A nanobody for a Brevibacillus recombinase family protein

An aspartate in a helix gave this binding site its character: a negative charge beside a greasy patch, with a second aspartate on a nearby strand. The target was a recombinase family protein from Brevibacillus, perhaps only one domain of it. Recombinases cut and rejoin DNA. The structures and the verdicts on binding given here were all computed; nothing was measured at the bench.

Target sequence: MKMIGVYSRTATKDEEAIKLQKEKCLMLIEKGRKVIFFTDNGVSGLENDRDGIAAMFEVARHNALERVIAVEPSRFSRDTNELSRIESDLRKYGVIIQYADTSTSDTVLLH

Starting nanobody sequence: QVQLQESGGGLVQPGGSLRLSCAASGFTLDDYFLRWYRQAPGEEREFVAFILIEFGIINYADSVKGRFTISRDNGKNTLYLQMNSLKPEDTAVYFCVANDFDGNRSWGQGTQVTVSS

The two are predicted to dock like this:
Amino acid sequence: MKMIGVYSRTATKDEEAIKLQKEKCLMLIEKGRKVIFFTDNGVSGLENDRDGIAAMFEVARHNALERVIAVEPSRFSRDTNELSRIESDLRKYGVIIQYADTSTSDTVLLH
Amino acid sequence: QVQLQESGGGLVQPGGSLRLSCAASGFTLDDYFLRWYRQAPGEEREFVAFILIEFGIINYADSVKGRFTISRDNGKNTLYLQMNSLKPEDTAVYFCVANDFDGNRSWGQGTQVTVSS
Repeated sequence: MKMIGVYSRTATKDEEAIKLQKEKCLMLIEKGRKVIFFTDNGVSGLENDRDGIAAMFEVARHNALERVIAVEPSRFSRDTNELSRIESDLRKYGVIIQYADTSTSDTVLLH
Repeated sequence: QVQLQESGGGLVQPGGSLRLSCAASGFTLDDYFLRWYRQAPGEEREFVAFILIEFGIINYADSVKGRFTISRDNGKNTLYLQMNSLKPEDTAVYFCVANDFDGNRSWGQGTQVTVSS
């Protein structure tokens, strides 16, 4: 039984912003699915060692994630090379990537 | 509130063994994923072991694989790290870290392990 991951990040500690990111991502998830949140609250998108990202990959490489949702790509990283590496590694582990703020072509509707 | 308490550190000779404990309160370990990290003076924190109990997933850093074993007390909220064949390079403060499924994270206070002749 695979989980759906939600990744959230803010550059400065902001619990309400994290909560809003989680809520936007939850809109894309069917009822009854098991959800796991990975959070880096107050961590720059240019940091290389983020515990939320590390935890996400630990779960992903053990085939326990169906997909990971973030509000938009810069949540994973503001470094274009690092973002590409994260996306490539997730896809290598068979994890589908979704972004809640994208256009219709990349969005999974709840119904 | 999640609380973690490590214990079991100490001084041991090379080739010796120690068992670290991580007692959890305020939550059930089955609903979390847990990690052991270590940090030597002046160095960055190093991953040691990971467990996701609900899925039966366990993983170890290459530097400790085959020597360290993560386990838990039957039906209790205590995680263990059995460390065998200890080497001087295993000298560090060892931390357990719990992440709930909501992304909240708690750290223990750390327990010192010193491997020296």

Residues are numbered sequentially along each chain, not by an antibody scheme. The helix aspartate is the target's Asp51, and its strand neighbor is Asp40. The greasy patch comprised the target's Ile36, Phe38, Ala55 and Val59, with Glu58 and His62 along one edge and Lys22 and Lys34 elsewhere in the site.

In the starting model, the binder's Arg35 (CDR1) and Arg105 (CDR3) formed salt bridges with Asp51, and framework Tyr37 hydrogen-bonded to it. Binder Phe33 (CDR1) covered Ile36, Phe38 and Ala55, while Phe50 (CDR2) lay against Glu58 and Val59. Farther along CDR2, Phe55 touched Met3 and Asn59 touched His62. In CDR3, Phe101 sat over Lys34 and Ile36. This starting design was the first current lead.

1. Should the binder carry Phe101Gln + Arg105Lys, both in CDR3, its affinity for the target was predicted to rise by a large margin, and the variant became the current lead. Phe101 had lain against the target's Lys34 and Ile36; Gln101 instead hydrogen-bonded through its side chain to the backbone of Phe37. Arg105 had bridged Asp40 and Asp51, whereas Lys105 kept only the Asp51 salt bridge. A polar side chain at 101 probably suited the exposed strand backbone, but the pose also shifted and the two mutations were not separated.

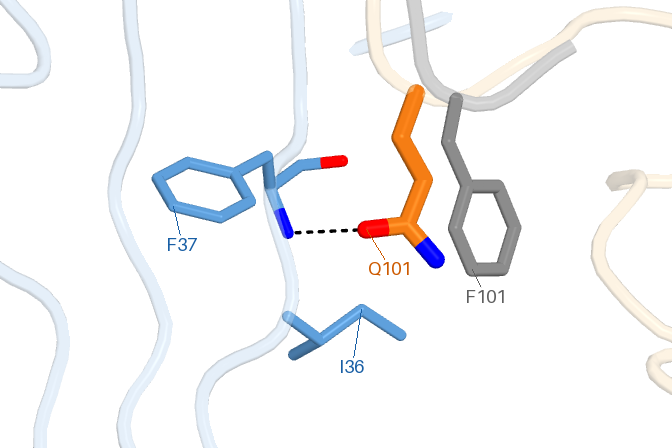
Phe101Gln near the target's Ile36 and Phe37, with the old binder laid onto the new pose; the old side chain is gray, the new one orange and the target's residues blue. Only one of the repeated predictions is pictured each time, with dashes for its possible hydrogen bonds; some don't hold up in repeat predictions, and the text doesn't count them.

2. There was reason to expect that Leu52Val + Asn59Ile, both in CDR2, would make binding to the target much weaker, so the current lead stayed in place. Leu52 had made only slight contact with the target's Ile36 and Val59. Asn59 had done more, hydrogen-bonding to Glu58 and His62 and resting against Arg61. The variant's pose was too uncertain to read new contacts from. Isoleucine cannot hydrogen-bond through its side chain, which may have cost the binder at this polar edge, though Leu52Val could have contributed.

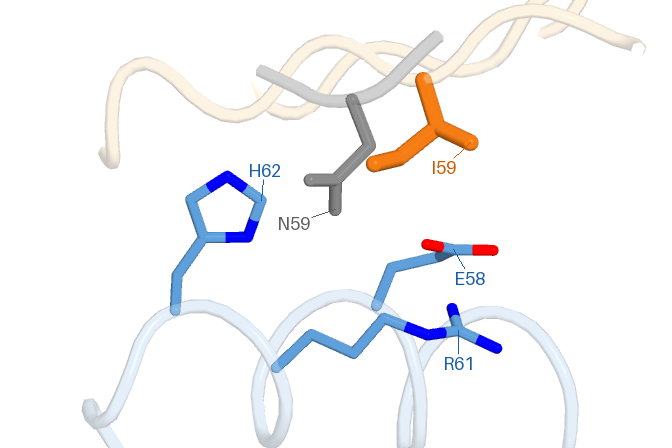
Asn59Ile, with the target's Glu58, Arg61 and His62.

3. Relative to the current lead, Arg35Leu (CDR1) + Gly103Gln (CDR3) seemed, in the modelling, to disfavor complex formation with the target strongly, and neither mutation was kept. Arg35 had hydrogen-bonded to the backbone of the target's Asp51 and lain against that residue; Gly103 had only grazed Thr39. No reliable placement emerged for the variant. The likeliest loss was the positive charge of Arg35 beside an acidic residue, but the bulkier side chain at 103 cannot be excluded.

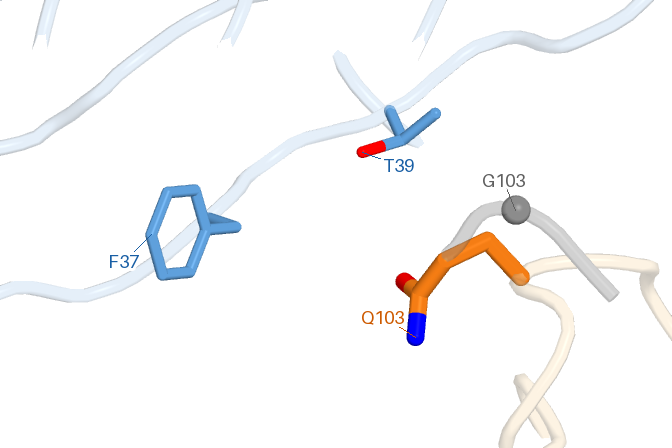
Gly103Gln near the target's Phe37 and Thr39, with the variant laid onto the earlier design's pose.

4. Following Phe55Tyr (CDR2) + Lys105His (CDR3), the modelled binder–target complex showed badly impaired binding, and the current lead was unchanged. Phe55 had rested on the target's Met3 and Lys34; Tyr55 kept only Lys34. Lys105 had formed a salt bridge with Asp51, while His105 lay against that residue and hydrogen-bonded to the backbone of Thr39. The pose moved, and the binder's Arg35 and Arg45 lost their bonds to Asp51 and Asp49. Histidine is often uncharged at neutral pH, so it was probably a poorer partner for Asp51 than lysine.

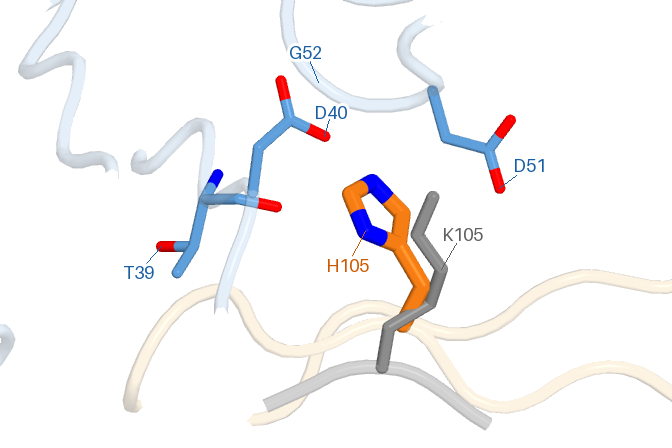
Lys105His near the target's Thr39, Asp40, Asp51 and Gly52, with the old binder laid onto the new pose.

5. Binding of the binder after Phe33Leu (CDR1) + Gln101Glu (CDR3) was predicted to be far worse than that of the current lead, which was therefore retained. Phe33 had covered the target's Ile36, Phe38 and Ala55; Leu33 reached only Val59. Gln101 had hydrogen-bonded to the backbone of Phe37, but Glu101 made only slight contact there. The pose shifted, giving the binder's Asp31 a salt bridge with Lys34 while Arg35 lost its bond to Asp51. Leucine's smaller, non-aromatic side chain may have filled the greasy patch less well, although the change at 101 is an equally open explanation.

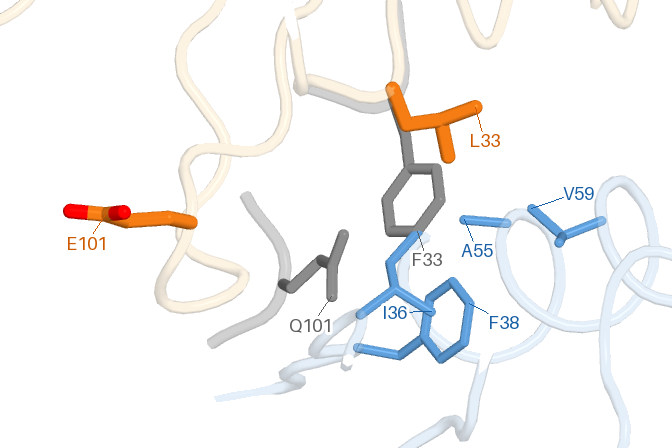
Phe33Leu and Gln101Glu near the target's Ile36, Phe38, Ala55 and Val59, with the old binder laid onto the new pose.

6. Should the binder carry Phe50Lys, in CDR2, its affinity for the target was predicted to fall steeply, and the current lead remained as it was. Phe50 had lain against the target's Ala55 and Glu58, and the model gave no dependable placement for its replacement. Since this was the only mutation, the loss belongs to it. A lysine might have paired with Glu58, but a charged side chain was probably a poor substitute for an aromatic one beside Ala55.

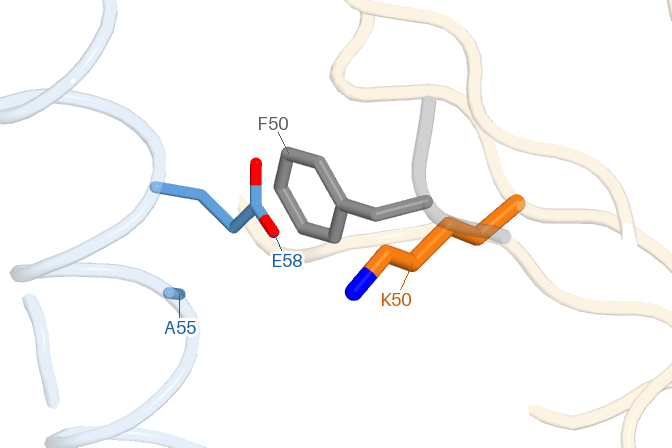
Phe50Lys, with the target's Ala55 and Glu58.

7. There was reason to expect that Phe55Tyr + Asn59Ser, both in CDR2, would make binding to the target stronger, by a clear but not large step, and the variant became the current lead. Tyr55 touched the same target residues as Phe55 had, Met3 and Lys34. Ser59 kept a hydrogen bond to Glu58 but gave up Asn59's bond to His62 and its contact with Arg61. The contacts do not explain a gain, and the two mutations cannot be credited separately.

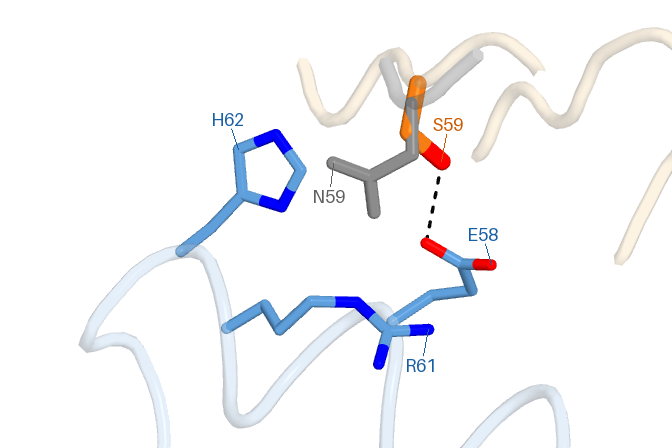
Asn59Ser, with the target's Glu58, Arg61 and His62.

8. Relative to the current lead, Asn99Gln, in CDR3, seemed to favor complex formation with the target, a plain predicted improvement, and it was carried forward as part of the new current lead. Asn99 had rested against the target's Asp51. Gln99 kept that contact and added a side-chain hydrogen bond to the backbone of Thr39, while the binder's Gln101 gained contact with Ile36. With only one mutation made, the gain can be assigned to it; glutamine's longer side chain probably let the same amide chemistry reach farther.

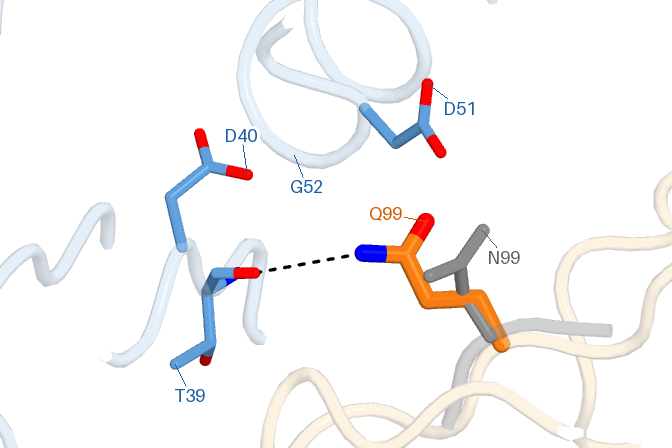
Asn99Gln, with the target's Thr39, Asp40, Asp51 and Gly52.

9. Following Phe50Tyr + Ser59Asp, both in CDR2, the binder–target complex showed severely impaired binding by prediction, and the current lead was kept. Phe50 had lain against the target's Ala55 and Glu58, and Ser59 had hydrogen-bonded to Glu58. The variant's position was too poorly defined for its contacts to be trusted. Aspartate at 59 would have brought a negative charge toward the acidic Glu58, a plausible source of trouble, but the share owed to Phe50Tyr is unknown.

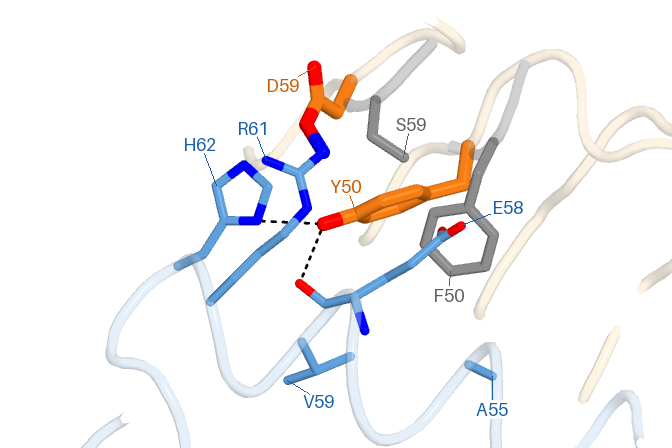
Phe50Tyr and Ser59Asp, with the target's Ala55, Glu58, Val59, Arg61 and His62.

10. Binding of the binder after Leu52Ile + Ile58Gly, both in CDR2, was predicted to be worse than that of the current lead, which did not change. Leu52 had grazed the target's Ile36 and Val59, and Ile52 grazed only Val59. Position 58 hydrogen-bonded to His62 through the binder's backbone both before and after. Elsewhere, the binder's Gln101 lost its contact with Ile36. These small differences do not account clearly for the loss, nor do they show which mutation mattered.

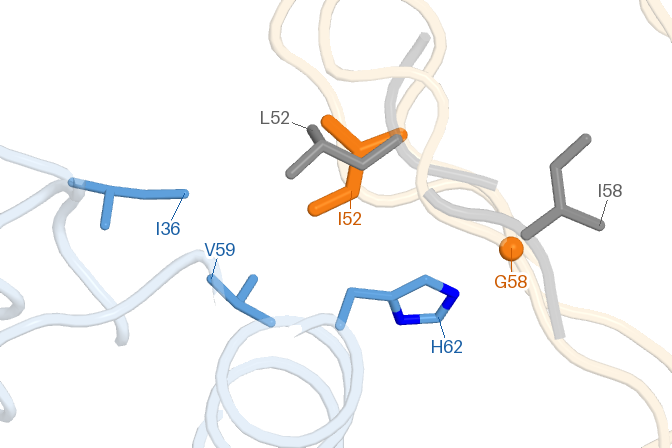
Leu52Ile and Ile58Gly, with the target's Ile36, Val59 and His62.

11. Should the binder carry Gln99Glu + Asp102His, both in CDR3, its affinity for the target was predicted to fall, and the current lead held its place. Gln99 had hydrogen-bonded to the backbone of the target's Thr39 and rested on Asp51; Glu99 instead sat close to Asp40 and Asp51. Asp102 had formed a salt bridge with Lys22, which His102 replaced with a hydrogen bond. Charge offers a likely reason, since one mutation put like charges together and the other gave up an opposite pair, but their effects were not separated.

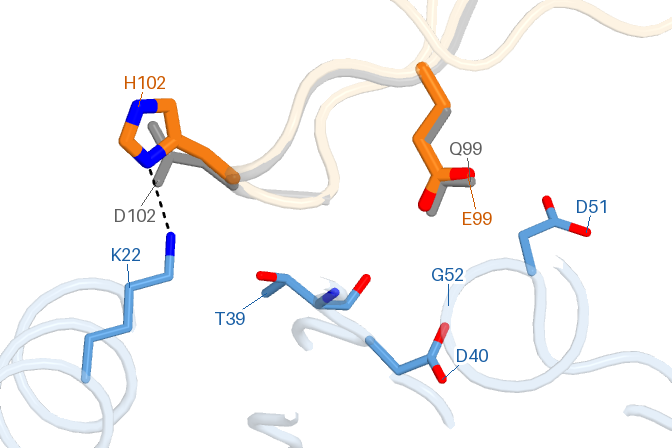
Gln99Glu and Asp102His, with the target's Lys22, Thr39, Asp40, Asp51 and Gly52.

12. There was reason to expect that Phe50Tyr + Ile58Leu, both in CDR2, would make binding to the target much weaker, and the current lead stood. Phe50 had touched the target's Ala55 and Glu58, but Tyr50 touched only Glu58. Leu58 preserved the backbone hydrogen bond to His62 that Ile58 had made. Tyrosine's added polar group may have been unwelcome beside Ala55, although Ile58Leu could have shared in the loss.

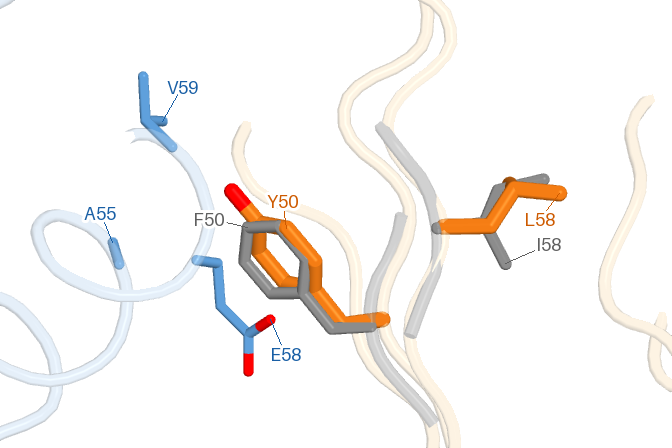
Phe50Tyr and Ile58Leu, with the target's Ala55, Glu58 and Val59.

13. Relative to the current lead, Tyr55Phe (CDR2) + Gln101Phe (CDR3) seemed, by prediction, to disfavor complex formation with the target, and neither was adopted. Tyr55 had lain against the target's Met3 and Lys34; Phe55 kept only Met3. At 101, the binder's backbone still hydrogen-bonded to Lys22 and Thr39, but phenylalanine lost the side-chain bond to Phe37's backbone and the contacts with Ile36 and Phe37. The missing polar group at 101 may explain part of the decline, with the change at 55 left unresolved.

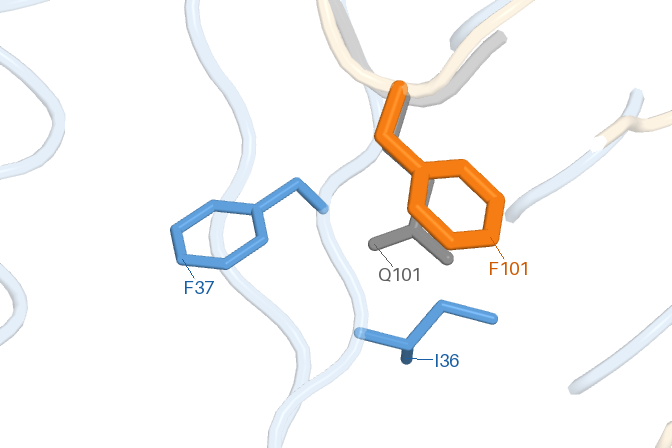
Gln101Phe, with the target's Ile36 and Phe37.

14. Following Ser59Asn (CDR2) + Gln101Met (CDR3), the modelled binder–target complex showed impaired binding, and the current lead went unchanged. Asn59 kept the hydrogen bond to the target's Glu58 and lay more closely against it. Met101 still touched Ile36 and Phe37, and the backbone bonds to Lys22 and Thr39 survived, but the side-chain bond to Phe37's backbone was gone. Methionine lacks glutamine's amide, which may have mattered, though Ser59Asn was also present.

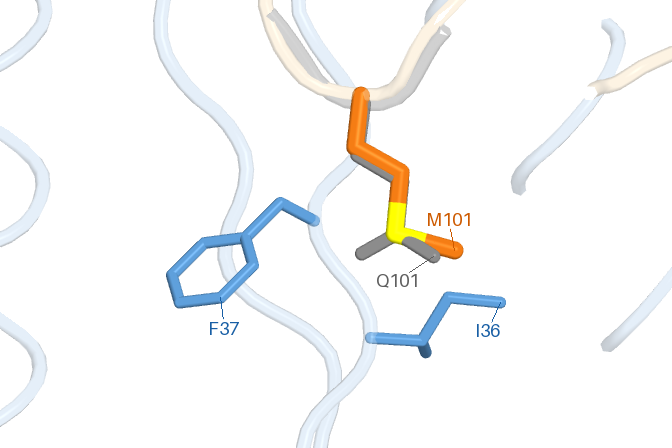
Gln101Met, with the target's Ile36 and Phe37.

15. Binding of the binder after Ser59Asn (CDR2) + Lys105Arg (CDR3) was predicted to be worse than that of the current lead, so both mutations were dropped. Asn59 hydrogen-bonded to the target's Glu58 and His62, where Ser59 had reached only Glu58. Arg105 kept the salt bridge with Asp51 and added contact with Asn48. The modelled interface had gained contacts, so they do not explain the decline.

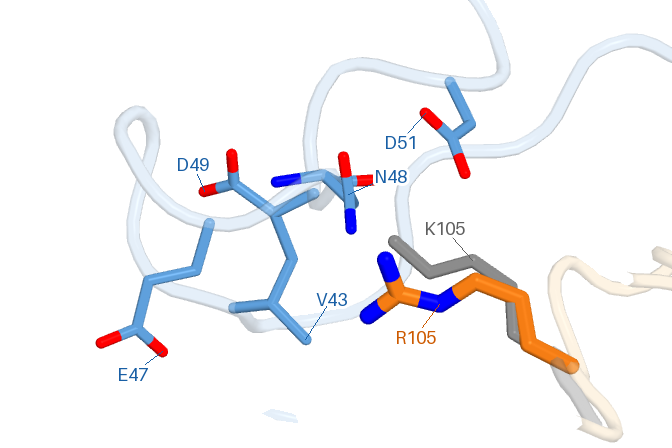
Lys105Arg, with the target's Val43, Glu47, Asn48, Asp49 and Asp51.

16. Should the binder carry Phe50Asp, in CDR2, its affinity for the target was predicted to fall drastically, and the current lead was left intact. Phe50 had rested against the target's Ala55 and Glu58, and no trustworthy pose was found for the variant. The mutation stood alone, so the loss is its own. A small, negatively charged side chain probably suited neither the greasy Ala55 nor the acidic Glu58.

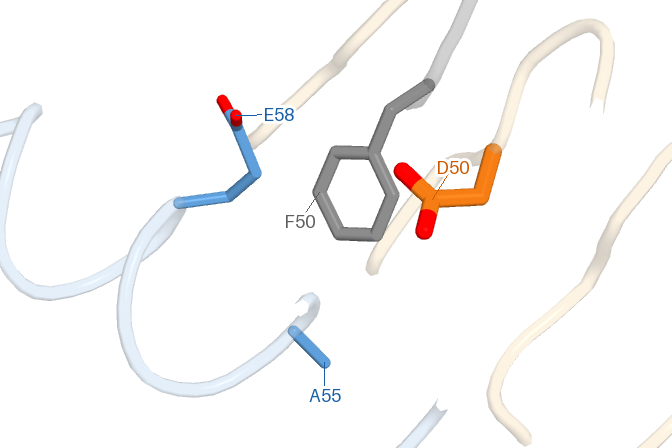
Phe50Asp, with the target's Ala55 and Glu58.

The overall best was the variant from paragraph 8, which differed from the starting design by Phe55Tyr, Asn59Ser, Asn99Gln, Phe101Gln and Arg105Lys. Its predicted binding was far better than the starting design's, and its modelled interface was confident.

Final nanobody sequence: QVQLQESGGGLVQPGGSLRLSCAASGFTLDDYFLRWYRQAPGEEREFVAFILIEYGIISYADSVKGRFTISRDNGKNTLYLQMNSLKPEDTAVYFCVAQDQDGNKSWGQGTQVTVSS

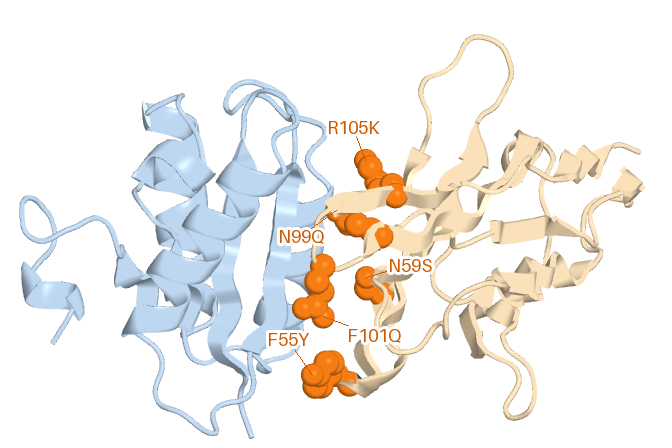
The whole final complex, with the target pale blue, the binder pale orange and the side chains that differ from the start shown as orange spheres.

What this target wanted from a binder, as far as the predictions favored anything, was an aromatic anchor flanked by well-placed polar groups. The clearest position was binder 50, beside the target's Ala55 and Glu58: phenylalanine was favored, lysine and aspartate each caused a large loss alone, and tyrosine appeared only in much weaker variants that also carried another mutation. Phenylalanine at 33 covered the rest of the greasy patch and seemed worth keeping, though its replacement was never isolated.

Around Asp51, the predictions favored positive charge: arginine at 35 and lysine at 105. Histidine and arginine at 105 both accompanied losses, but never alone. At 99, a long, neutral amide was favored, with glutamine's advantage over asparagine cleanly isolated; glutamate there risked repulsion from Asp40 and Asp51. Glutamine also looked best at 101, against the Phe37 backbone, since glutamate, phenylalanine and methionine all appeared in weaker variants, each with a companion mutation. Aspartate at 102 suited the target's Lys22.

Beside Glu58, a small, neutral, polar serine at 59 was favored; isoleucine, aspartate and a return to asparagine all coincided with losses, none of them isolated. Tyrosine at 55 was a reasonable choice, but its advantage over phenylalanine remained unproven. Leucine at 52, isoleucine at 58 and glycine at 103 were best left alone until single mutations clarify their roles. Above all, the predictions advised against putting charge at 50 or adding negative charge near the target's acidic residues, and they warned that more contacts did not always mean stronger predicted binding.